# Nanobody substitutions against a PsbP C-terminal domain-containing protein

The target is a PsbP C-terminal domain-containing protein from Cytophagales.

Target sequence: MKYFFIFSTILVLFTSFAAPKFKTVNITKEISVTLPQDFGVMPDDVIATKYPSPRKPLAAYTSPNRLVDFVVTERPSMFHKDDLKMVQQFYKTSINSKYSDVKFIREEISKIKKQDFVIFEFTSTVRDEDRKTNRLAPIRRYTIVQYAVYNEKLYIFTINVPIDLKPAWEKSATQIMESIKVG

Starting nanobody, numbered sequentially along the chain: EVQLVESGGGLVQPGGSLRLSCAASGRTFSNLAMAWFRQAPGQEREFVAGIILRLNFPLYADSVRGRFTNSRDNSKNTLYLQMNSLRAEDTAVYYCAASSKRGGKRITSPERYDYWGQGTLVTVSS

In silico complex, binder last:
Amino acid sequence: MKYFFIFSTILVLFTSFAAPKFKTVNITKEISVTLPQDFGVMPDDVIATKYPSPRKPLAAYTSPNRLVDFVVTERPSMFHKDDLKMVQQFYKTSINSKYSDVKFIREEISKIKKQDFVIFEFTSTVRDEDRKTNRLAPIRRYTIVQYAVYNEKLYIFTINVPIDLKPAWEKSATQIMESIKVG
Amino acid sequence: EVQLVESGGGLVQPGGSLRLSCAASGRTFSNLAMAWFRQAPGQEREFVAGIILRLNFPLYADSVRGRFTNSRDNSKNTLYLQMNSLRAEDTAVYYCAASSKRGGKRITSPERYDYWGQGTLVTVSS
């Protein structure tokens, strides 16, 4: 009875795992994404804490437990839409400078729907070297980031996942990022 | 007005190194883009390396990335191209170029640039 109940609970968790429902979210009239139905708008105070910046994100969404984030930023583009190899060089350097360690899984330029994107998929580590005790555990994440030049603006789409959740989220993160429509 | 004078070209063996200089004169190095282009006989001018001056950020064509280093010295109004691990295919006249215009055209296109130097010849041969 006890082993059967424990075994059934484990089997239900592994075998009853259903694909999440998704919803289309309009970020602007010309920009949309498909997110899990239970993603919500990230509150402004959470944005200020997690993504401090002089430039507020265009949009930010998060999972119910606030561990998985989808963020969109907009800025004037330094690059022409046909300079995507230069965009790739510039933002690869930016990614490498942000973290103590970066391991790239995917680096590409590809078209999703009608829009060209510069795409990076990577894991990252941040170590706190400035602390007196040096006892904080490293922060590790799984990220897909995509860059698009559209109407002379740069749009940056990011999904951030804690590394422990990468196996559970890798397929959904890819699906979310491939659902982005610009224009 | 900006005037550009290249120097440092010459004959070098494969695997060797050269450093090109582009001396700029005129007003200030400000919000301009600068670049190195090269032209081999019978070819069109090809982008080699660029720099976004405001950010001091270098950019490279795939064919030279990892071998060439583009940098500037604001105190001397000079752009440098360090060329290492030179190959026969790097043989060309190298031109320094500058843009007076903000954005609008590709940084890799000669049409972006309205000031050009006279060129300096680089020959990579045994």

None of these binders has been made or assayed; all structures and outcomes are computed predictions.

## Trial 1: I107L

In the binder's CDR3, I107 rests against target M86 and makes a backbone hydrogen bond to target D83. With leucine there, the design is inferior by the score to the starting sequence, which remains the parent (the best design so far). L107 keeps the bond but trades M86 for target F79, suggesting that side-chain shape matters even at equal size.

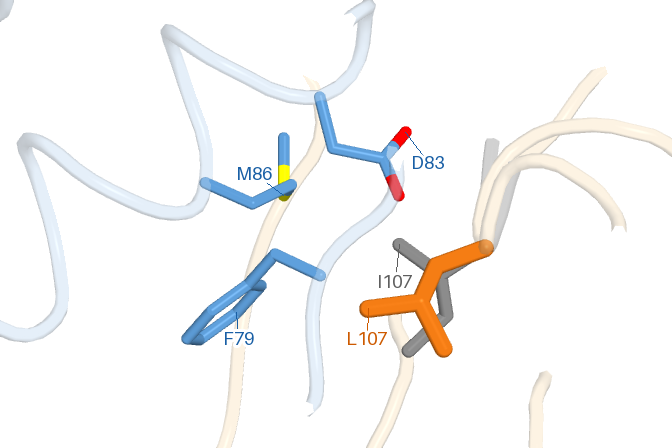
Binder I107L beside target F79, D83 and M86, with the old side chain gray, the new one orange and target residues blue. In every panel, a dashed line is a polar contact in that particular model; the text goes by what most predictions agree on, which may be fewer bonds.

## Trial 2: K101P, G103S and T108N

Of these CDR3 residues, only T108 has a steady partner, target M86. The variant is far inferior by the score. It has no reliable modelled pose, so contacts cannot say why; proline may restrict the loop, or asparagine may suit methionine poorly.

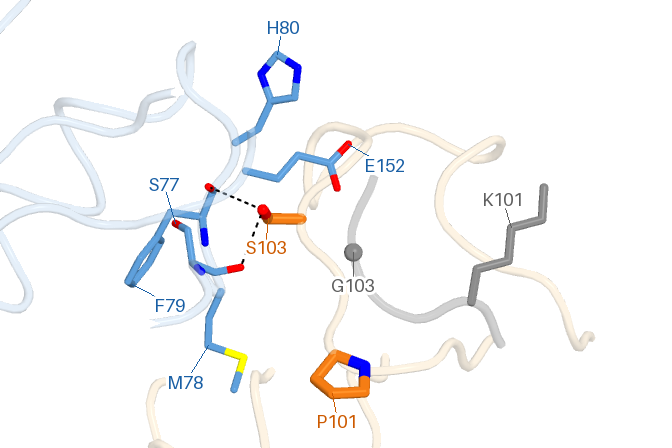
Binder G103S and K101P near target S77, M78, F79 and H80.

## Trial 3: I52L, I107R and T108N

I52 in CDR2 touches target F79. In CDR3, I107 and T108 both touch target M86, and I107 bonds to target D83. By the score, the combination is far inferior to the parent. Its placement on the target is uncertain. Putting charged and polar groups beside a hydrophobic methionine is a plausible cause, though no substitution is isolated.

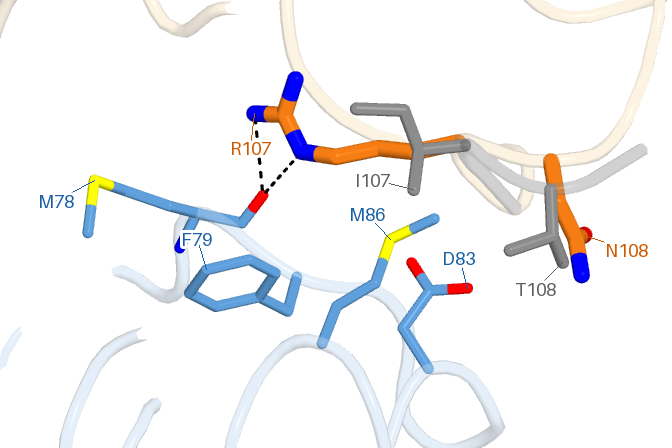
Binder I107R and T108N with target M78, F79, D83 and M86.

## Trial 4: F57M, K105L and I107Y

F57 in CDR2 lies on the target's helical Q89, F90 and T93. In CDR3, K105 grazes target H80 and D83, while I107 meets D83 and M86. This set is inferior by the score.

M57 reaches target F79, M86, Q89 and F90, L105 only brushes H80, and Y107 leans on target M78 and hydrogen-bonds to its backbone. The binder shifts, losing the links from its Y60, D62 and T108 to target Q89, K85 and M86, respectively. The new contacts probably fail to repay these losses.

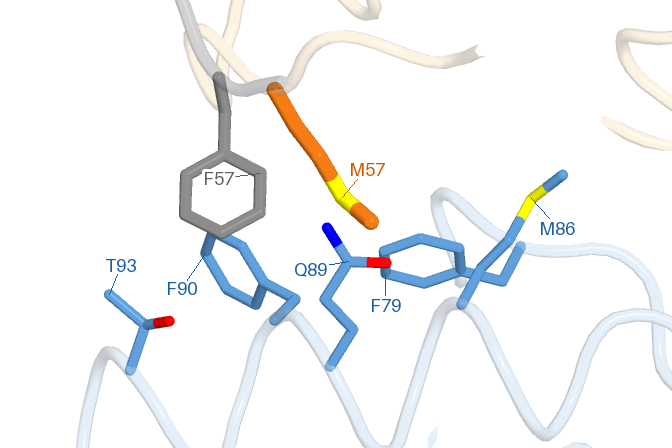
Binder F57M among target F79, M86, Q89, F90 and T93.

## Trial 5: R54M and R106K

R54 in CDR2 skims target M78, and R106 in CDR3 lies along target H80, D82 and D83. The parent is superior to this pair by the score. No dependable pose emerges. Lysine preserves the positive charge near the aspartates, and the cause of the decline is unclear.

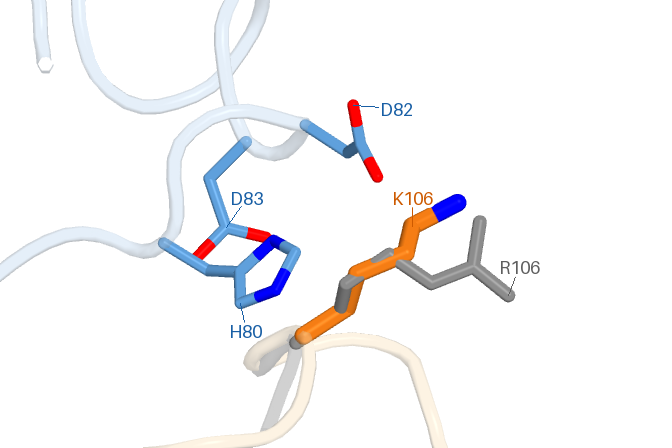
Binder R106K beside target H80, D82 and D83.

## Trial 6: I52L and G103S

I52 in CDR2 contacts target F79, whereas G103 in CDR3 has no lasting partner. The variant is superior by the score and becomes the parent, carrying both substitutions forward. L52 still touches F79 and S103 gains no steady contact, so these contacts leave the gain unexplained. Leucine may fit the aromatic ring better, or serine may steady the loop.

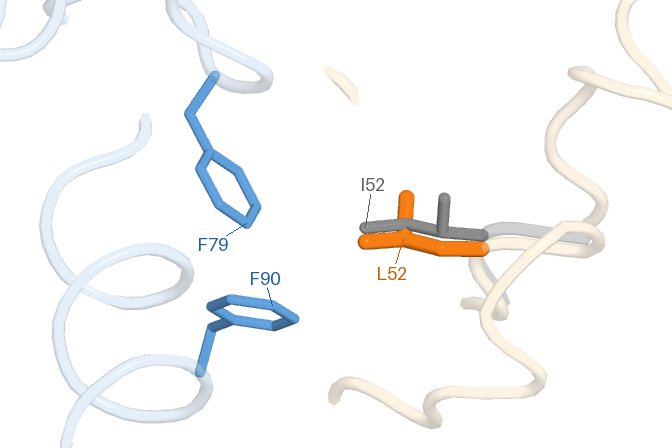
Binder I52L with target F79 and F90.

## Trial 7: L59I, I107F and T108Y

In this parent, L59 of CDR2 and T108 of CDR3 touch target M86. Binder I107 touches target F79, and both I107 and T108 hydrogen-bond to target D83. The score marks the variant as inferior.

All three new side chains meet M86, and F107 keeps the backbone bond. The pose moves, bringing binder L55 onto target F79 and binder R102 onto target P76 and S77. Binder F47, F57 and Y60 lose their respective links to target M86, T93 and Q89. The added rings may lever the binder away from the helix.

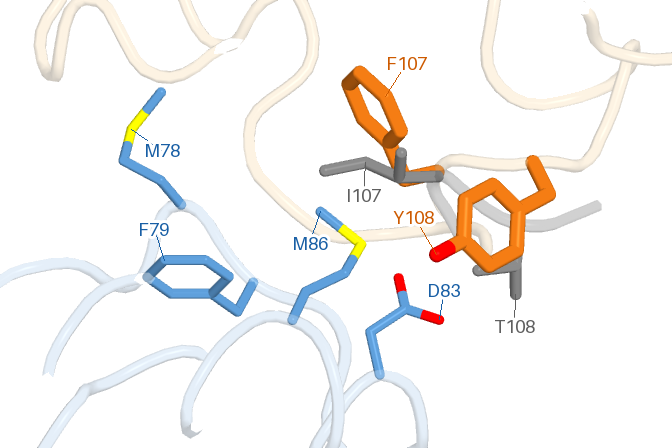
Binder I107F and T108Y near target M78, F79, D83 and M86.

## Trial 8: I107V

Binder I107, which sits against target F79 and bonds to target D83, is shortened by one carbon. The result is far inferior by the score. V107 retains the backbone bond but loses F79; binder F47 also leaves target M86, and binder T108 loses its bond to D83. In this parent, the smaller side chain seems to loosen the surrounding packing.

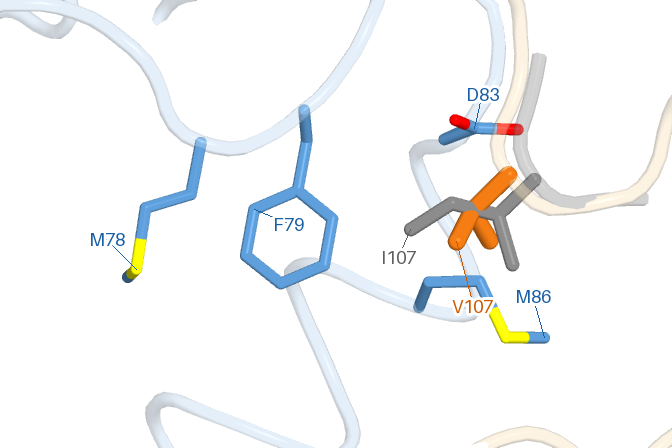
Binder I107V with target M78, F79, D83 and M86.

## Trial 9: F57Y, L59V and I107Y

Binder F57 covers target Q89, F90 and T93, binder L59 touches target M86, and binder I107 meets target F79 and D83. Together the substitutions prove far inferior by the score. The prediction settles on no trustworthy pose. Tyrosine may crowd position 107, but the changes facing the helix could equally be responsible.

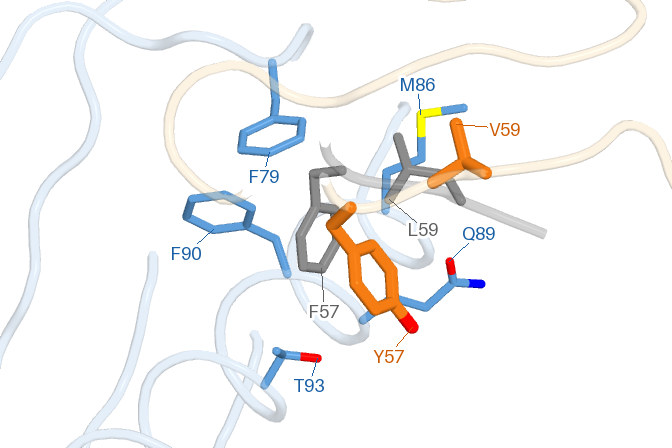
Binder F57Y and L59V beside target F79, M86, Q89, F90 and T93.

## Trial 10: L53Y, R106K and I107V

L53 in CDR2 has no stable target contact. Binder R106 lies along target H80, D82 and D83, forming a salt bridge with D83, and binder I107 meets target F79 and D83. By the score this design is superior, and all three substitutions pass into the new parent.

Y53 reaches target M78. K106 keeps the same neighbours without the salt bridge, and V107 touches F79 and D83 with its backbone bond intact. Binder L52, F57 and L59 gain target M78, S94 and Q89, respectively, while binder L55, F57 and D62 lose packing against M78, Q89 and K85. Since R106K and I107V each appear in inferior designs earlier, the new ring against methionine is the likeliest benefit, although it is not tested alone.

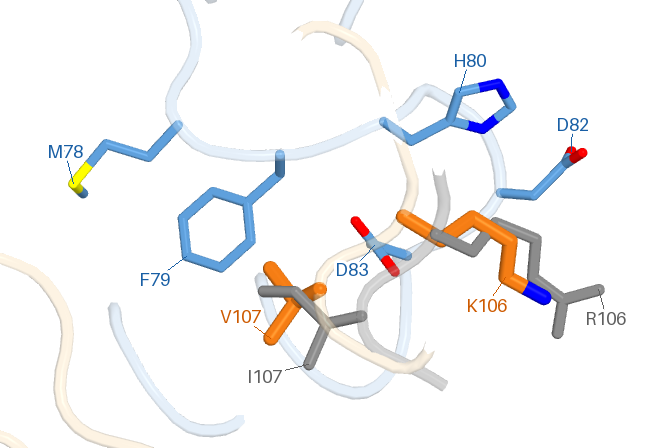
Binder R106K and I107V with target M78, F79, H80, D82 and D83.

## Trial 11: L52F and S103I

L52 in CDR2 nestles against target M78 and F79, and S103 in CDR3 just reaches target S77. The pair is inferior by the score. F52 only grazes M78, and I103 remains marginal at S77. Although binder L59 gains F79 and binder V107 gains target M86, the rigid ring probably fits poorly into leucine's space.

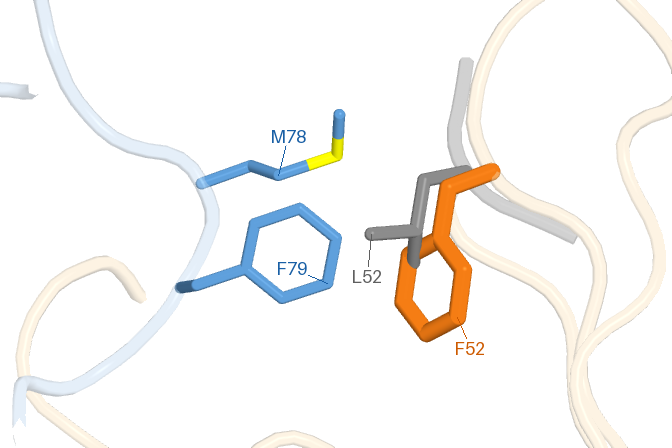
Binder L52F beside target M78 and F79.

## Trial 12: N31L

N31 lies in CDR1 and makes no persistent contact with the target. Leucine here is far inferior by the score. L31 finds no partner either, yet binder F47, Y53 and F57 lose target M86, M78 and S94, respectively. The effect looks indirect: the polar asparagine may help maintain the arrangement of the binding loops.

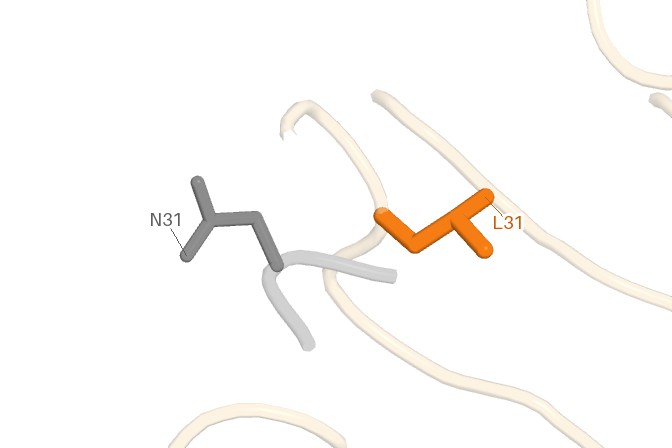
Binder N31L, with the old binder laid onto the new pose and no target residue close enough to draw.

## Trial 13: R54G

R54 in CDR2 has no steady target partner in this parent. The glycine variant is about level by the score and is not carried forward. G54 likewise stays out of contact, suggesting that the arginine side chain contributes little here.

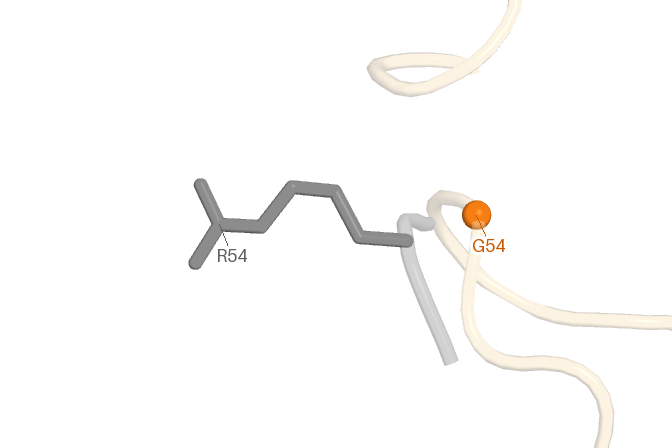
Binder R54G, with no target residue near enough to show.

## Trial 14: L52N

Binder L52 contacts the hydrophobic target pair M78 and F79. Changing it to asparagine gives a design far inferior by the score. No convincing pose is found. Asparagine is close to leucine in size, so the likely problem is placing a polar amide among nonpolar side chains.

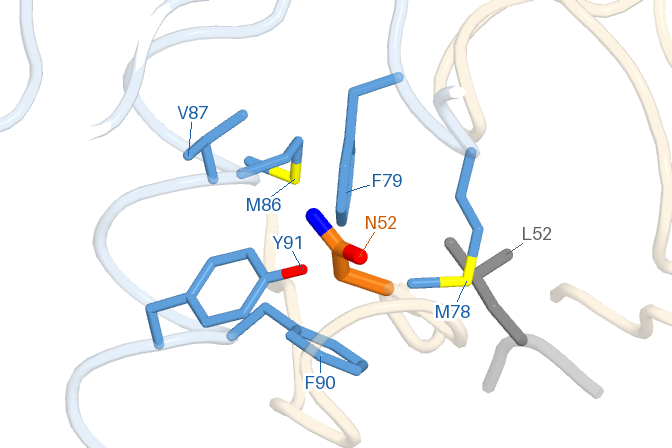
Binder L52N laid onto the parent's pose, among target M78, F79, M86, V87, F90 and Y91.

## Trial 15: Y53I and R102T

Y53 in CDR2 rests on target M78, and R102 in CDR3 on target P76. Against the parent, the variant is far inferior by the score. It cannot be placed with confidence. Both shorter, branched side chains may fall short of this target loop, but their effects cannot be separated.

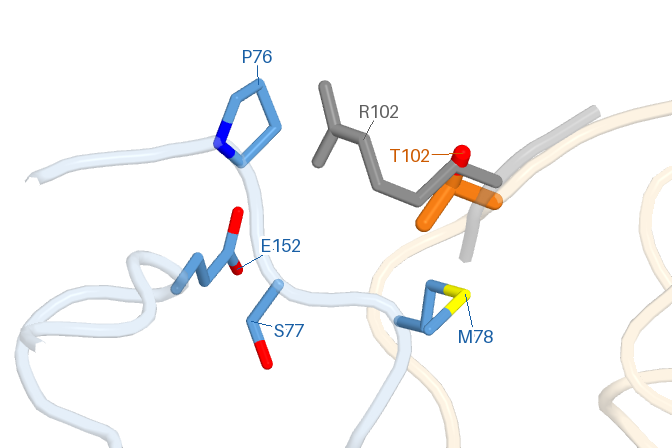
Binder R102T laid onto the parent's pose, near target P76, S77, M78 and E152.

## Trial 16: L52I, L55Y and R112Y

In CDR2, L52 touches target M78 and F79, and L55 touches target F90. R112 in CDR3 hydrogen-bonds to the M78 backbone. The score puts the variant roughly even with the parent, which is retained.

Y55 spans M78 and F90, but I52 keeps only F79 and Y112 has no steady contact. Binder Y53 loses M78, and binder V107 moves its packing from target D83 to M86. Binder L59 gains F79, and binder T108 bonds to D83. Gains and losses may cancel.

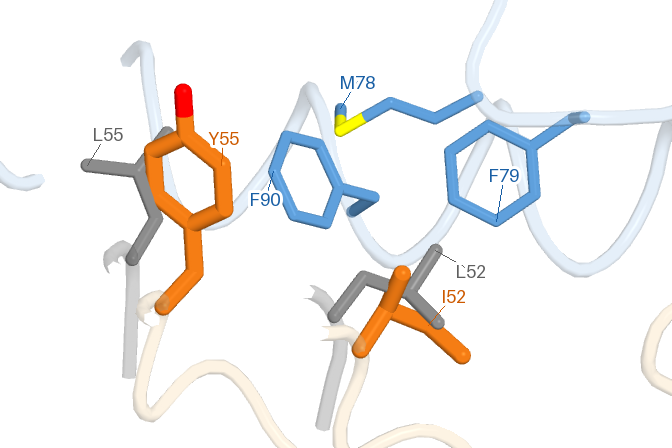
Binder L52I and L55Y with target M78, F79 and F90.

## Trial 17: L55Y

Binder L55, resting on target F90, now changes alone. Tyrosine is superior by the score and is kept in the new parent. Y55 holds F90 and adds target M78, so its broad ring probably helps by bridging helix and loop. This suggests that L52I and R112Y, taken together, offset its benefit in the previous trial.

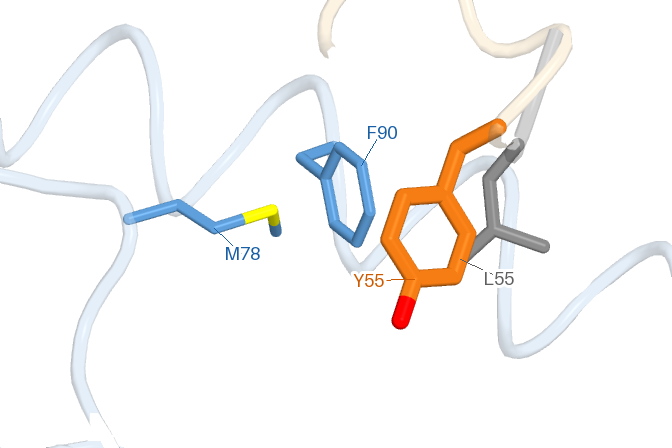
Binder L55Y beside target M78 and F90.

## Trial 18: R112L

R112 in CDR3 donates a hydrogen bond to the backbone of target M78. By the score, leucine is inferior, and the parent stands. L112 makes no lasting contact, and binder V107 loses its packing against target D83. Leucine's side chain cannot donate that bond, which likely explains the decline.

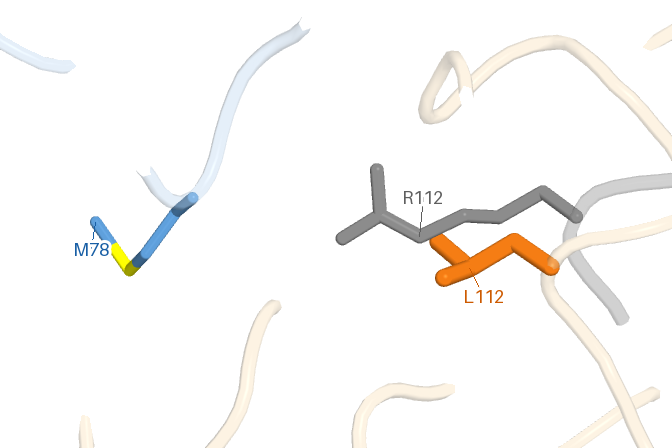
Binder R112L near target M78.

## Combined substitutions: I52L, L53Y, L55Y, G103S, R106K and I107V

The best design overall comes from trial 17. It is far superior to the start by the score, and its interface is predicted with confidence.

Final sequence: EVQLVESGGGLVQPGGSLRLSCAASGRTFSNLAMAWFRQAPGQEREFVAGILYRYNFPLYADSVRGRFTNSRDNSKNTLYLQMNSLRAEDTAVYYCAASSKRSGKKVTSPERYDYWGQGTLVTVSS

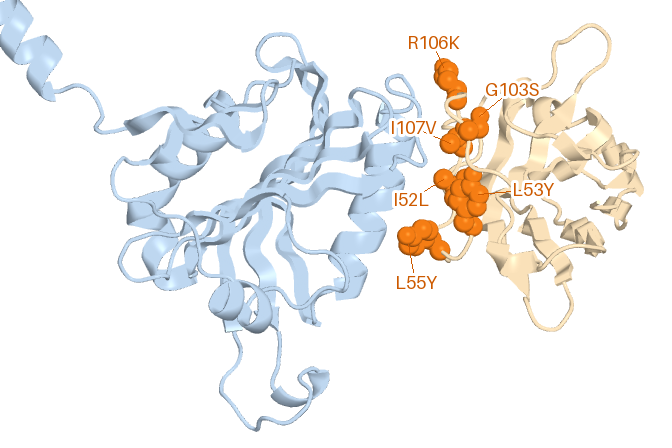
The whole final complex, with the target pale blue, the binder pale orange and side chains that differ from the start as orange spheres.

## What this target wants from a binder

The predictions favor a hydrophobic CDR2 over target M78, F79 and F90, with leucine at binder position 52 and tyrosines at 53 and 55. Of the tyrosines, only Y55 has an isolated benefit. Binder F57 and L59 extend this surface along the target helix, and binder F47 and T108 help cover target M86.

Polar contacts complete the modelled interface. In the framework, Y60 makes a backbone bond to target Q89, R65 rests against Q89, and D62 forms a salt bridge with target K85. In CDR3, the favored design has a positive side chain at 106 beside target D82 and D83, and arginine at 112 bonding to the M78 backbone. Position 107 bonds to D83 through its backbone and suits isoleucine or valine, with valine favored only alongside Y53 and K106.

The predictions disfavor phenylalanine or asparagine at binder position 52, and leucine at 107 or 112. Aromatic or charged residues at 107 and replacements of T108 also fare poorly, though they are tried only in combinations. Leucine at binder position 31 is strongly disfavored even though that position has no steady contact with the target.